# Reading a minibinder's interface with a STAS/SEC14 domain-containing protein

The target is a STAS/SEC14 domain-containing protein from Bacteroidota: MIEKLKTYEGNSLALEVIDGFTETDEKLALKFFQEKIDEGYDHVNVLVKLDELKISHSEVKALVEDAKWTLGNYGQIGNIAVVANSNILKALVSLDALFFERLRKGYEERYFDISQLDEALQFIAPNP

The starting design is a 90-residue minibinder: SYKEMRKEVVAELKEAIKGMDGPEGEAYLFAAIQLVKILSLIKVEENKEETEKSIKQKKELDKLKEELKKAKTLKERKKILEKMAEVFAQ

In silico complex, binder last:
């Protein structure tokens, strides 16, 4: 299940995944992102909170589709915040950030612990 | 099952790796890394129920992830991702 953590008035989107990630969740996430683009922003900062994700309850098709979505859309992604409570995911985000910065110069991907949620929300805040 | 989930994602990872040879190579690299993240999360949940085999596979994957960080060329990264795909498919 996907939900908004916060509503931003600008080019930012903060989402939480609770339990399984399904095709309905993927469609909803992409709709939220597209709504920001349709408002006229050329990039969208994204926060995804994953500490309550249960991958075993997720649909593989949805997970793969989300991963592959970047192929046509990475040019519209701004800063990325990943919020979790997982040393494995922290290490994966450290790896991922290297490649994201090469692909999207001027933007960053960062990992935040769940205790740093407010810092993560500030990291993706819209520019004035 | 976890193994069926991993095999399905590995098939997609292999396709993304092939895409790294083309003009959008860096974008396919990033997509491949997203698929590796998915595989790693599946493996974490799988390992909560697991044994010496899971520990050995985790150690091998951790080593490959460190090599990927240190790799300097797309060719090197492609080779490392191919090895990771084979480990995840086991």
């Amino acid at each position: 299940m996907i939900e908004k953590l916060k509503t931003y008035e600008g080019n930012s989107l903060a989402l939480e995944v609770i339990d399984g990630f399904t095709e309905t969740d993927e469609k909803l996430a992409l709709k939220f992102f597209q709504e920001k683009i349709d408002e006229g922003y050329d990039h969208v900062n994204v926060l995804v909170k994953l500490d309550e994700l249960k991958i075993s309850h997720s649909e593989v098709k949805a997970l793969v589709e989300d991963a592959k979505w970047t192929l046509g859309n990475y040019g519209q992604i701004g800063n990325i915040a990943v919020v979790a409570n997982s040393n494995i995911l922290k290490a994966l985000v450290s790896l991922d950030a290297l490649f994201f910065e090469r692909l999207r110069k001027g933007y960053e991907e960062r990992y935040f612990d769940i205790s740093q949620l407010d810092e993560a929300l500030q990291f993706i805040a819209p520019n004035p | 099952s976890y193994k069926e989930m991993r095999k399905e994602v590995v098939a997609e990872l292999k396709e993304a790796i092939k895409g790294m040879d083309g003009p959008e190579g860096e974008a396919y690299l990033f997509a491949a890394i997203q698929l590796v993240k998915i595989l790693s999360l599946i493996k974490v949940e799988e390992n909560k129920e697991e044994t010496e085999k899971s520990i050995k596979q985790k150690k091998e994957l951790d080593k490959l992830k460190e090599e990927l960080k240190k790799a300097k060329t797309l060719k090197e990264r492609k080779k490392i991702l191919e090895k990771m795909a084979e480990v995840f498919a086991q």

The site is largely helical and hydrophobic, spanning target residues L53 to Y74 and S86 to L103, with E109 on a strand. The binder has four helices and lays its second along this surface. All structures and effects on binding come from a computer model's assessment of the interface, with nothing measured.

Each candidate edits the running best, initially the starting design, and is compared with it.

## The middle of helix 2

Problem: What happens when L35F puts a ring on helix 2?

Solution: Predicted binding is about the same. Like the leucine, the ring lies against target V64 and A67, so it gains no new partner.

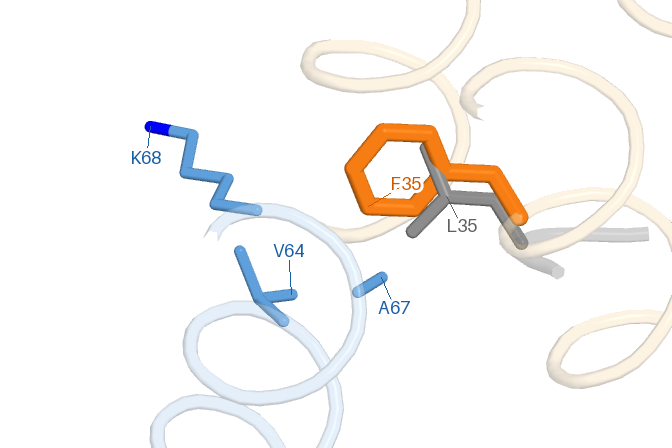
L35F beside target V64, A67 and K68, with the old side chain gray, the new one orange and target residues blue. Dashes in these pictures mark polar contacts in a single prediction; the text goes by what most predictions agree on, which may be fewer bonds.

Problem: How does Q34W fare together with L68I in helix 3?

Solution: The pair is predicted to weaken binding greatly. Tryptophan still touches target A67 but loses glutamine's hydrogen bond to D96, while isoleucine keeps target L95 and gives up F99. Either loss could matter.

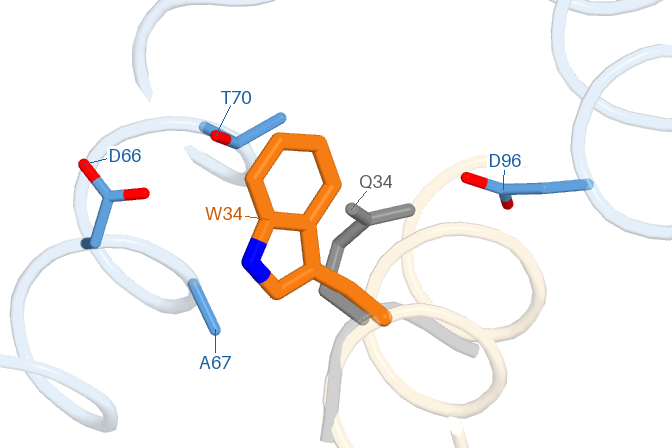
Q34W with target D66, A67, T70 and D96.

Problem: What comes of combining Q34M and I38Y?

Solution: This candidate is far less likely to bind, by the model, which cannot place it reliably. Methionine cannot replace glutamine's hydrogen bond to target D96, and tyrosine may crowd the spot where isoleucine met target L63, but both explanations are conjecture.

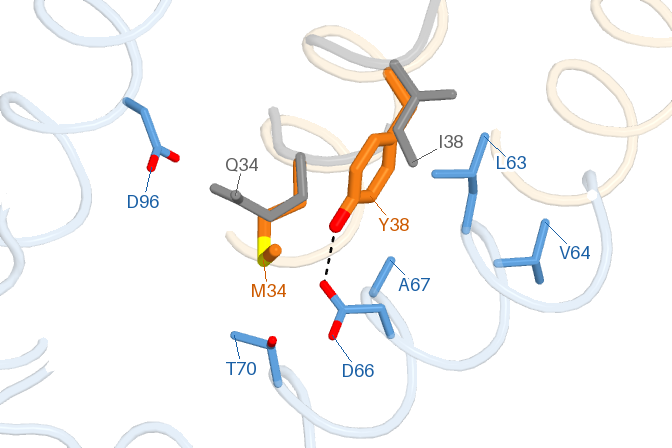
I38Y and Q34M with target L63, V64, A67 and D96.

Problem: What do A31V and I33Y do together?

Solution: They are predicted to strengthen binding, and this becomes the running best. Valine keeps target L71 and also reaches K68. Position 33 leaves target D96 and F99 for L95, while binder V36 and K37 pick up target L92 and L89. Helix 2 may sit more snugly, though neither edit can be credited alone.

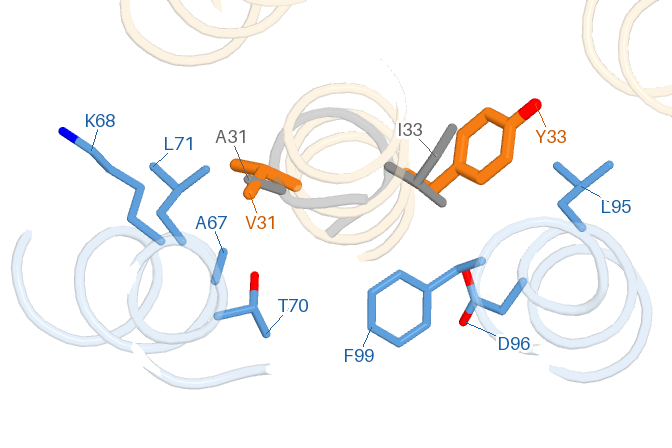
A31V and I33Y with target K68, L71, L95, D96 and F99.

## Helix 1 and its neighbors

Problem: How does M5Y in helix 1 fare alongside Y33N?

Solution: Predicted binding weakens. Y5 keeps methionine's contact with target V60 and hydrogen-bonds to the backbone of I55 and S58. N33 stays by target L95, bonding to its backbone and to D96, but binder V36 loses target L92. The new polar contacts may not repay the lost hydrophobic surface.

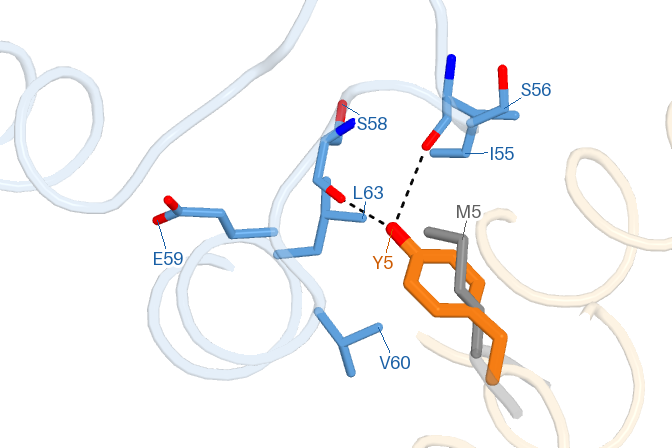
M5Y with target I55, S56, S58 and V60.

Problem: What follows from K37Y on helix 2?

Solution: By the model, the candidate is less likely to bind. Lysine runs past target L89, L92 and V93 and forms salt bridges with D96 and E109. Tyrosine keeps only L92 and the binder shifts, suggesting that a rigid ring fits this spot less well.

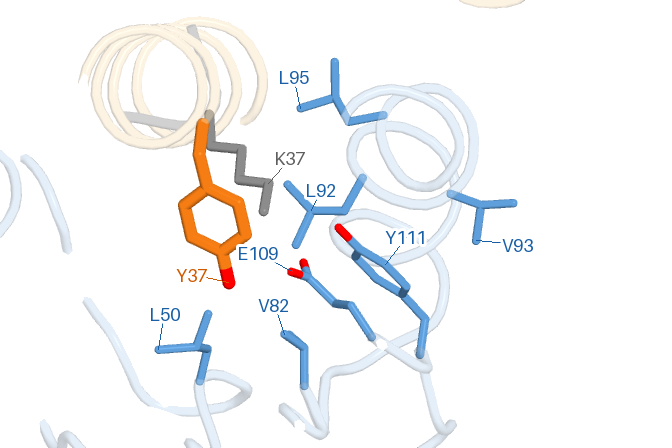
K37Y with target L92, V93, E109 and Y111.

Problem: What is the effect of V9Y with L68F?

Solution: Predicted binding drops sharply, and the model finds no trustworthy arrangement. Binder V9 only grazes target V60 and V64, while binder L68 rests against target L95. The larger rings might disrupt the interface or the binder's own fold.

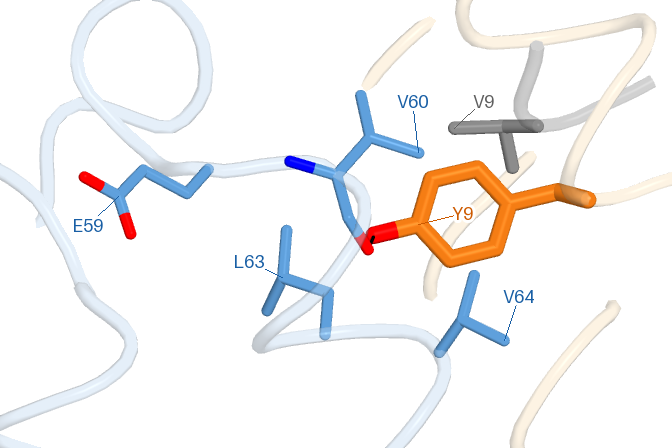
V9Y with target E59, V60, L63 and V64.

Problem: How do Y2K and F30L compare with the running best?

Solution: The model sees little difference in binding. Position 2 touches target S56 either way. Position 30, on helix 2, keeps target T70 and trades D96 and F99 for Y74 and F100, perhaps an even exchange.

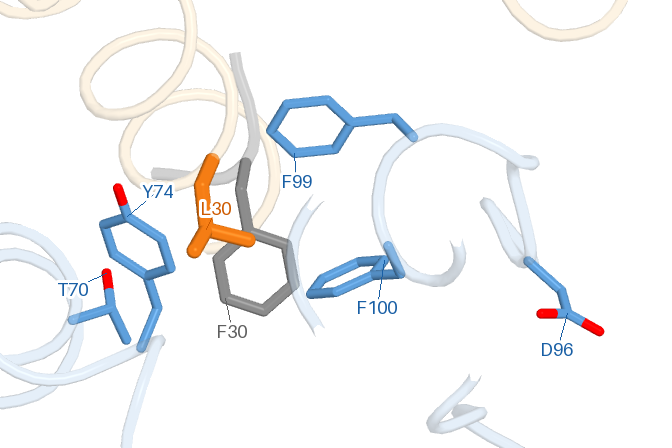
F30L with target T70, Y74, D96, F99 and F100.

Problem: What does E12A do on helix 1?

Solution: Predicted binding holds steady. Alanine still touches target V64 but cannot form glutamate's salt bridge with target K68, which therefore seems to contribute little.

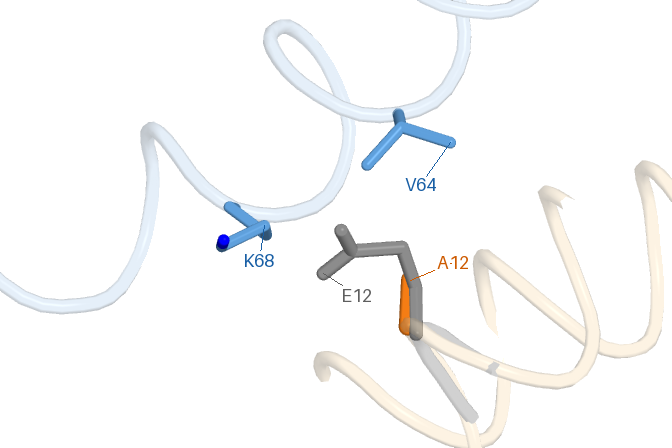
E12A with target V64 and K68.

## Along the length of helix 2

Problem: What results from F30Y with E45A?

Solution: The candidate is about as likely to bind, by the model. Tyrosine keeps phenylalanine's contacts with target T70, D96 and F99. Alanine merely brushes target I55, giving up glutamate's contact with K54 and its hydrogen bonds to I55 and S56. Those bonds look dispensable, unless the edits offset each other.

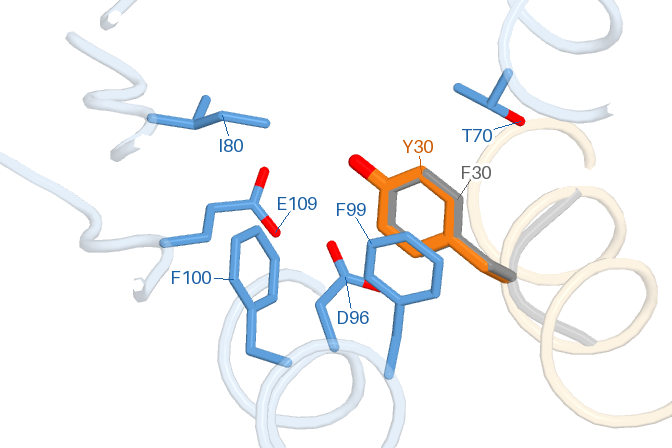
F30Y with target T70, D96, F99 and F100.

Problem: What happens when E45D shortens that same side chain?

Solution: It is predicted to strengthen binding greatly, and joins A31V and I33Y in the running best. Aspartate touches target I55 without glutamate's hydrogen bonds. Binder V44 gains target I88, while binder I42 loses I55. These small changes do not explain so large a gain.

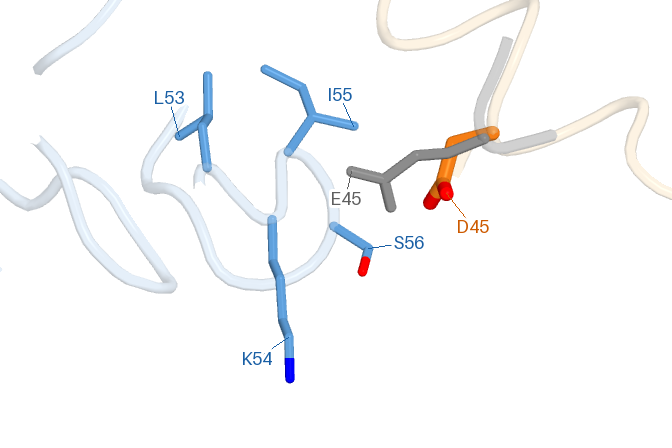
E45D with target L53, K54, I55 and S56.

Problem: How does Y33L fare?

Solution: Leucine is predicted to weaken binding. It meets target F99 instead of L95, and binder V36 and K37 lose target L92 and V93. Being hydrophobic is apparently not enough at this position.

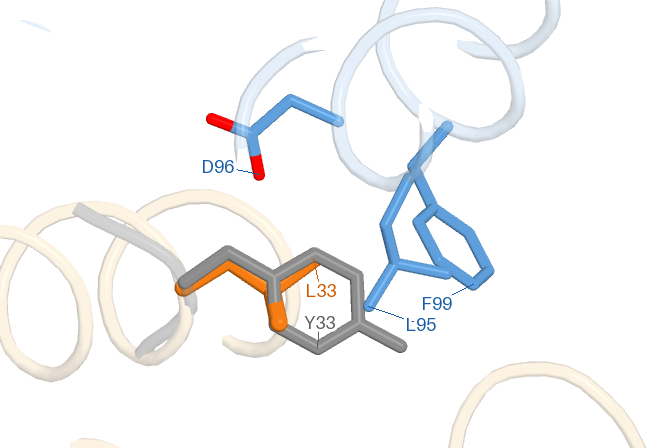
Y33L with target L95, D96 and F99.

Problem: And what about Y33T?

Solution: Threonine makes the design much less likely to bind, by the model. It leaves target L95 for F99 and a hydrogen bond to D96. Binder V36 and K37 lose the same partners as with leucine or asparagine here, so tyrosine's bulk may help seat this stretch of helix.

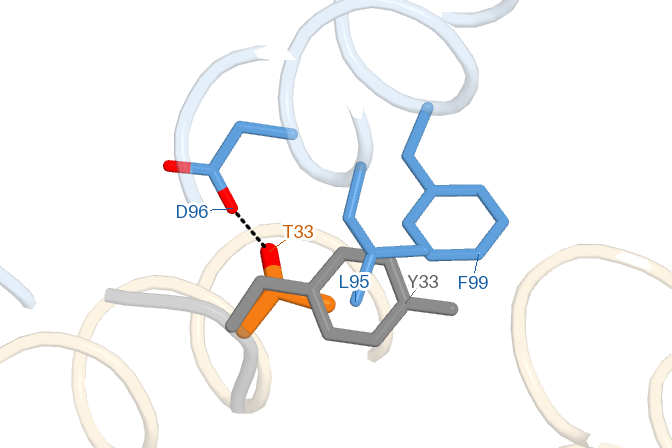
Y33T with target L95, D96 and F99.

Problem: What does V36F do one turn along?

Solution: Predicted binding falls. Valine touches target L92, whereas the ring meets L95. The binder shifts, and its E26 loses a salt bridge with target R102. The ring may be too large for the existing fit.

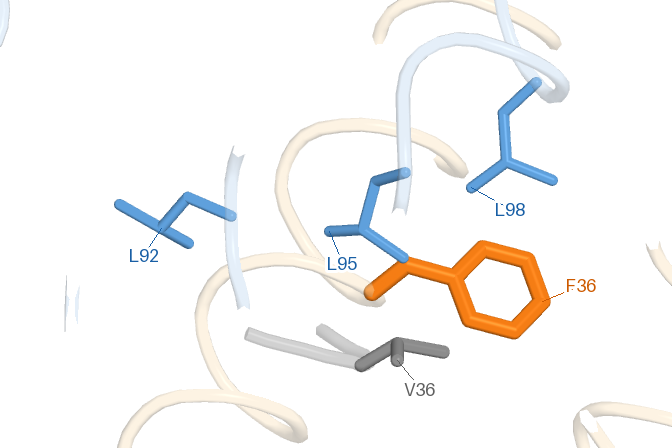
V36F with target L92, L95 and L98.

Problem: What happens when E12Q accompanies F30L?

Solution: The model predicts weaker binding. Glutamine keeps target V64 and turns the salt bridge with K68 into a hydrogen bond. Leucine leaves target T70, D96 and F99 for Y74. Since E12A was neutral, position 30 is the likelier cause, although F30L was tolerated alongside Y2K in an earlier design.

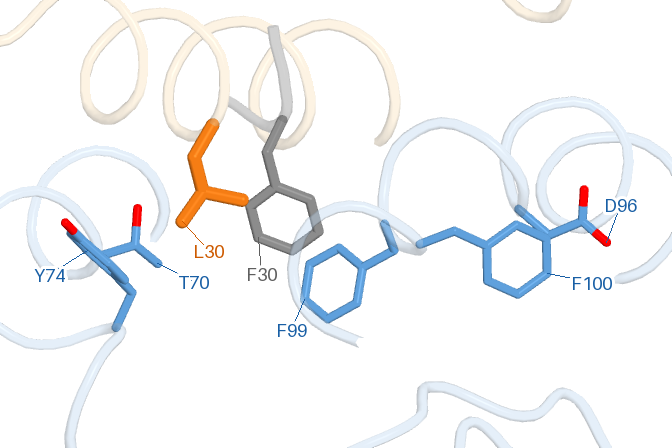
F30L with target T70, Y74, D96 and F99.

## Around target D96 and L92

Problem: How does K37F change things?

Solution: It is predicted to weaken binding. The ring touches target L92, V93 and D96, but loses lysine's contact with L89 and its salt bridges to D96 and E109. As with tyrosine, a ring seems a poor substitute for a flexible, charged chain.

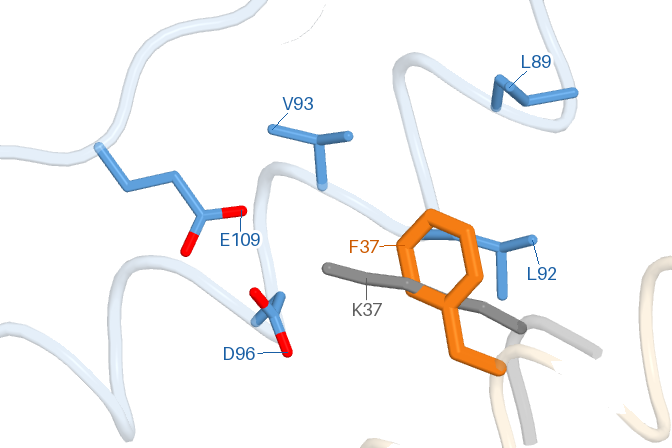
K37F with target L89, L92, V93, D96 and E109.

Problem: What does Q34F do on its own?

Solution: By the model, binding becomes far less likely. The ring keeps target A67 and adds D66 and T70, but the hydrogen bond to D96 disappears and the binder shifts. A purely nonpolar group may be costly near these aspartates.

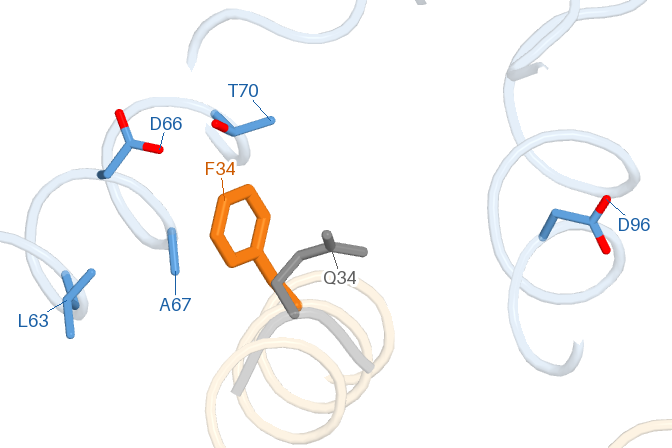
Q34F with target D66, A67, T70 and D96.

Problem: What comes of Q34Y combined with K37E?

Solution: Predicted binding is essentially unchanged. Y34 touches the same target residues as phenylalanine did, and replaces glutamine's hydrogen bond to D96 with one to D66. E37 loses lysine's salt bridges and sits near the like-charged target E109, but keeps L92 and hydrogen-bonds to Y111. These new bonds may compensate, though the edits cannot be separated.

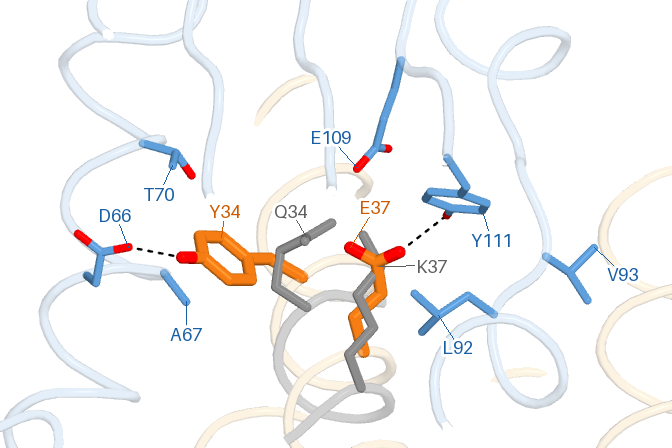
K37E and Q34Y with target D66, A67, T70, L92, E109 and Y111.

Problem: What is the effect of K65L in helix 3?

Solution: The model finds binding about equally likely. Lysine's contact with target L92 gives way to leucine's with L95, while binder K69 loses L95. The contacts seem to be rearranged without net gain.

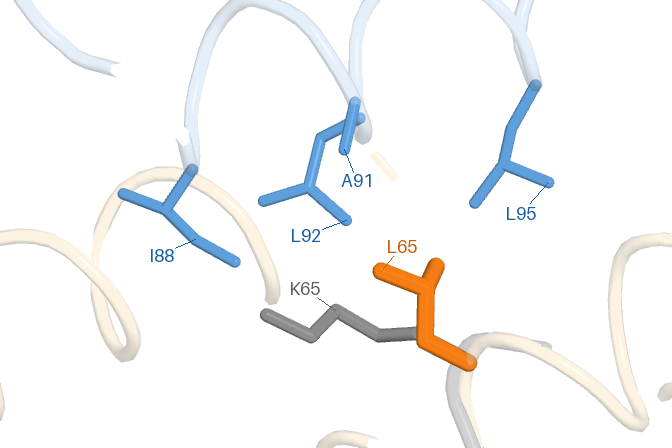
K65L with target I88, A91, L92 and L95.

## What this target wants from a binder

The best design carries A31V, I33Y and E45D, and is predicted to bind far more strongly than the start: SYKEMRKEVVAELKEAIKGMDGPEGEAYLFVAYQLVKILSLIKVDENKEETEKSIKQKKELDKLKEELKKAKTLKERKKILEKMAEVFAQ

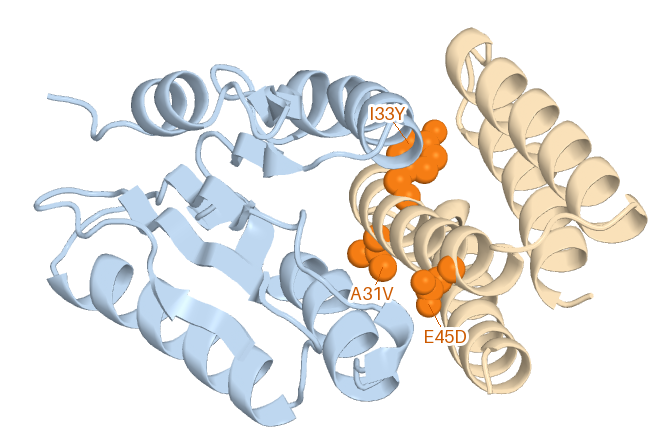
The final complex, with the target pale blue, the binder pale orange and side chains that differ from the start as orange spheres.

The predictions favor a central helix that lays hydrophobic side chains along the target and supplies polar partners for its acidic residues. On the binder, that means tyrosine at 33 against target L95, valine at 31 by target K68 and L71, and a compact valine at 36 on target L92. Position 30 is safest as an aromatic ring near target F99. Aspartate at 45, beside target I55, is strongly preferred to glutamate, for reasons the contacts leave unclear.

Binder position 34 appears to need a hydrogen bond to a target aspartate, as glutamine makes with D96. Lysine suits position 37, reaching target D96 and E109, although Y34 with E37 is a comparable pairing in the model. Binder positions 12, 35 and 65 tolerate the single edits tried.

The predictions argue against smaller residues at binder position 33, phenylalanine at 34 or 36, and aromatic rings at 37. The pairs Q34W with L68I, Q34M with I38Y, and V9Y with L68F are also strongly disfavored. Extra hydrogen bonds alone do not guarantee better predicted binding at this site.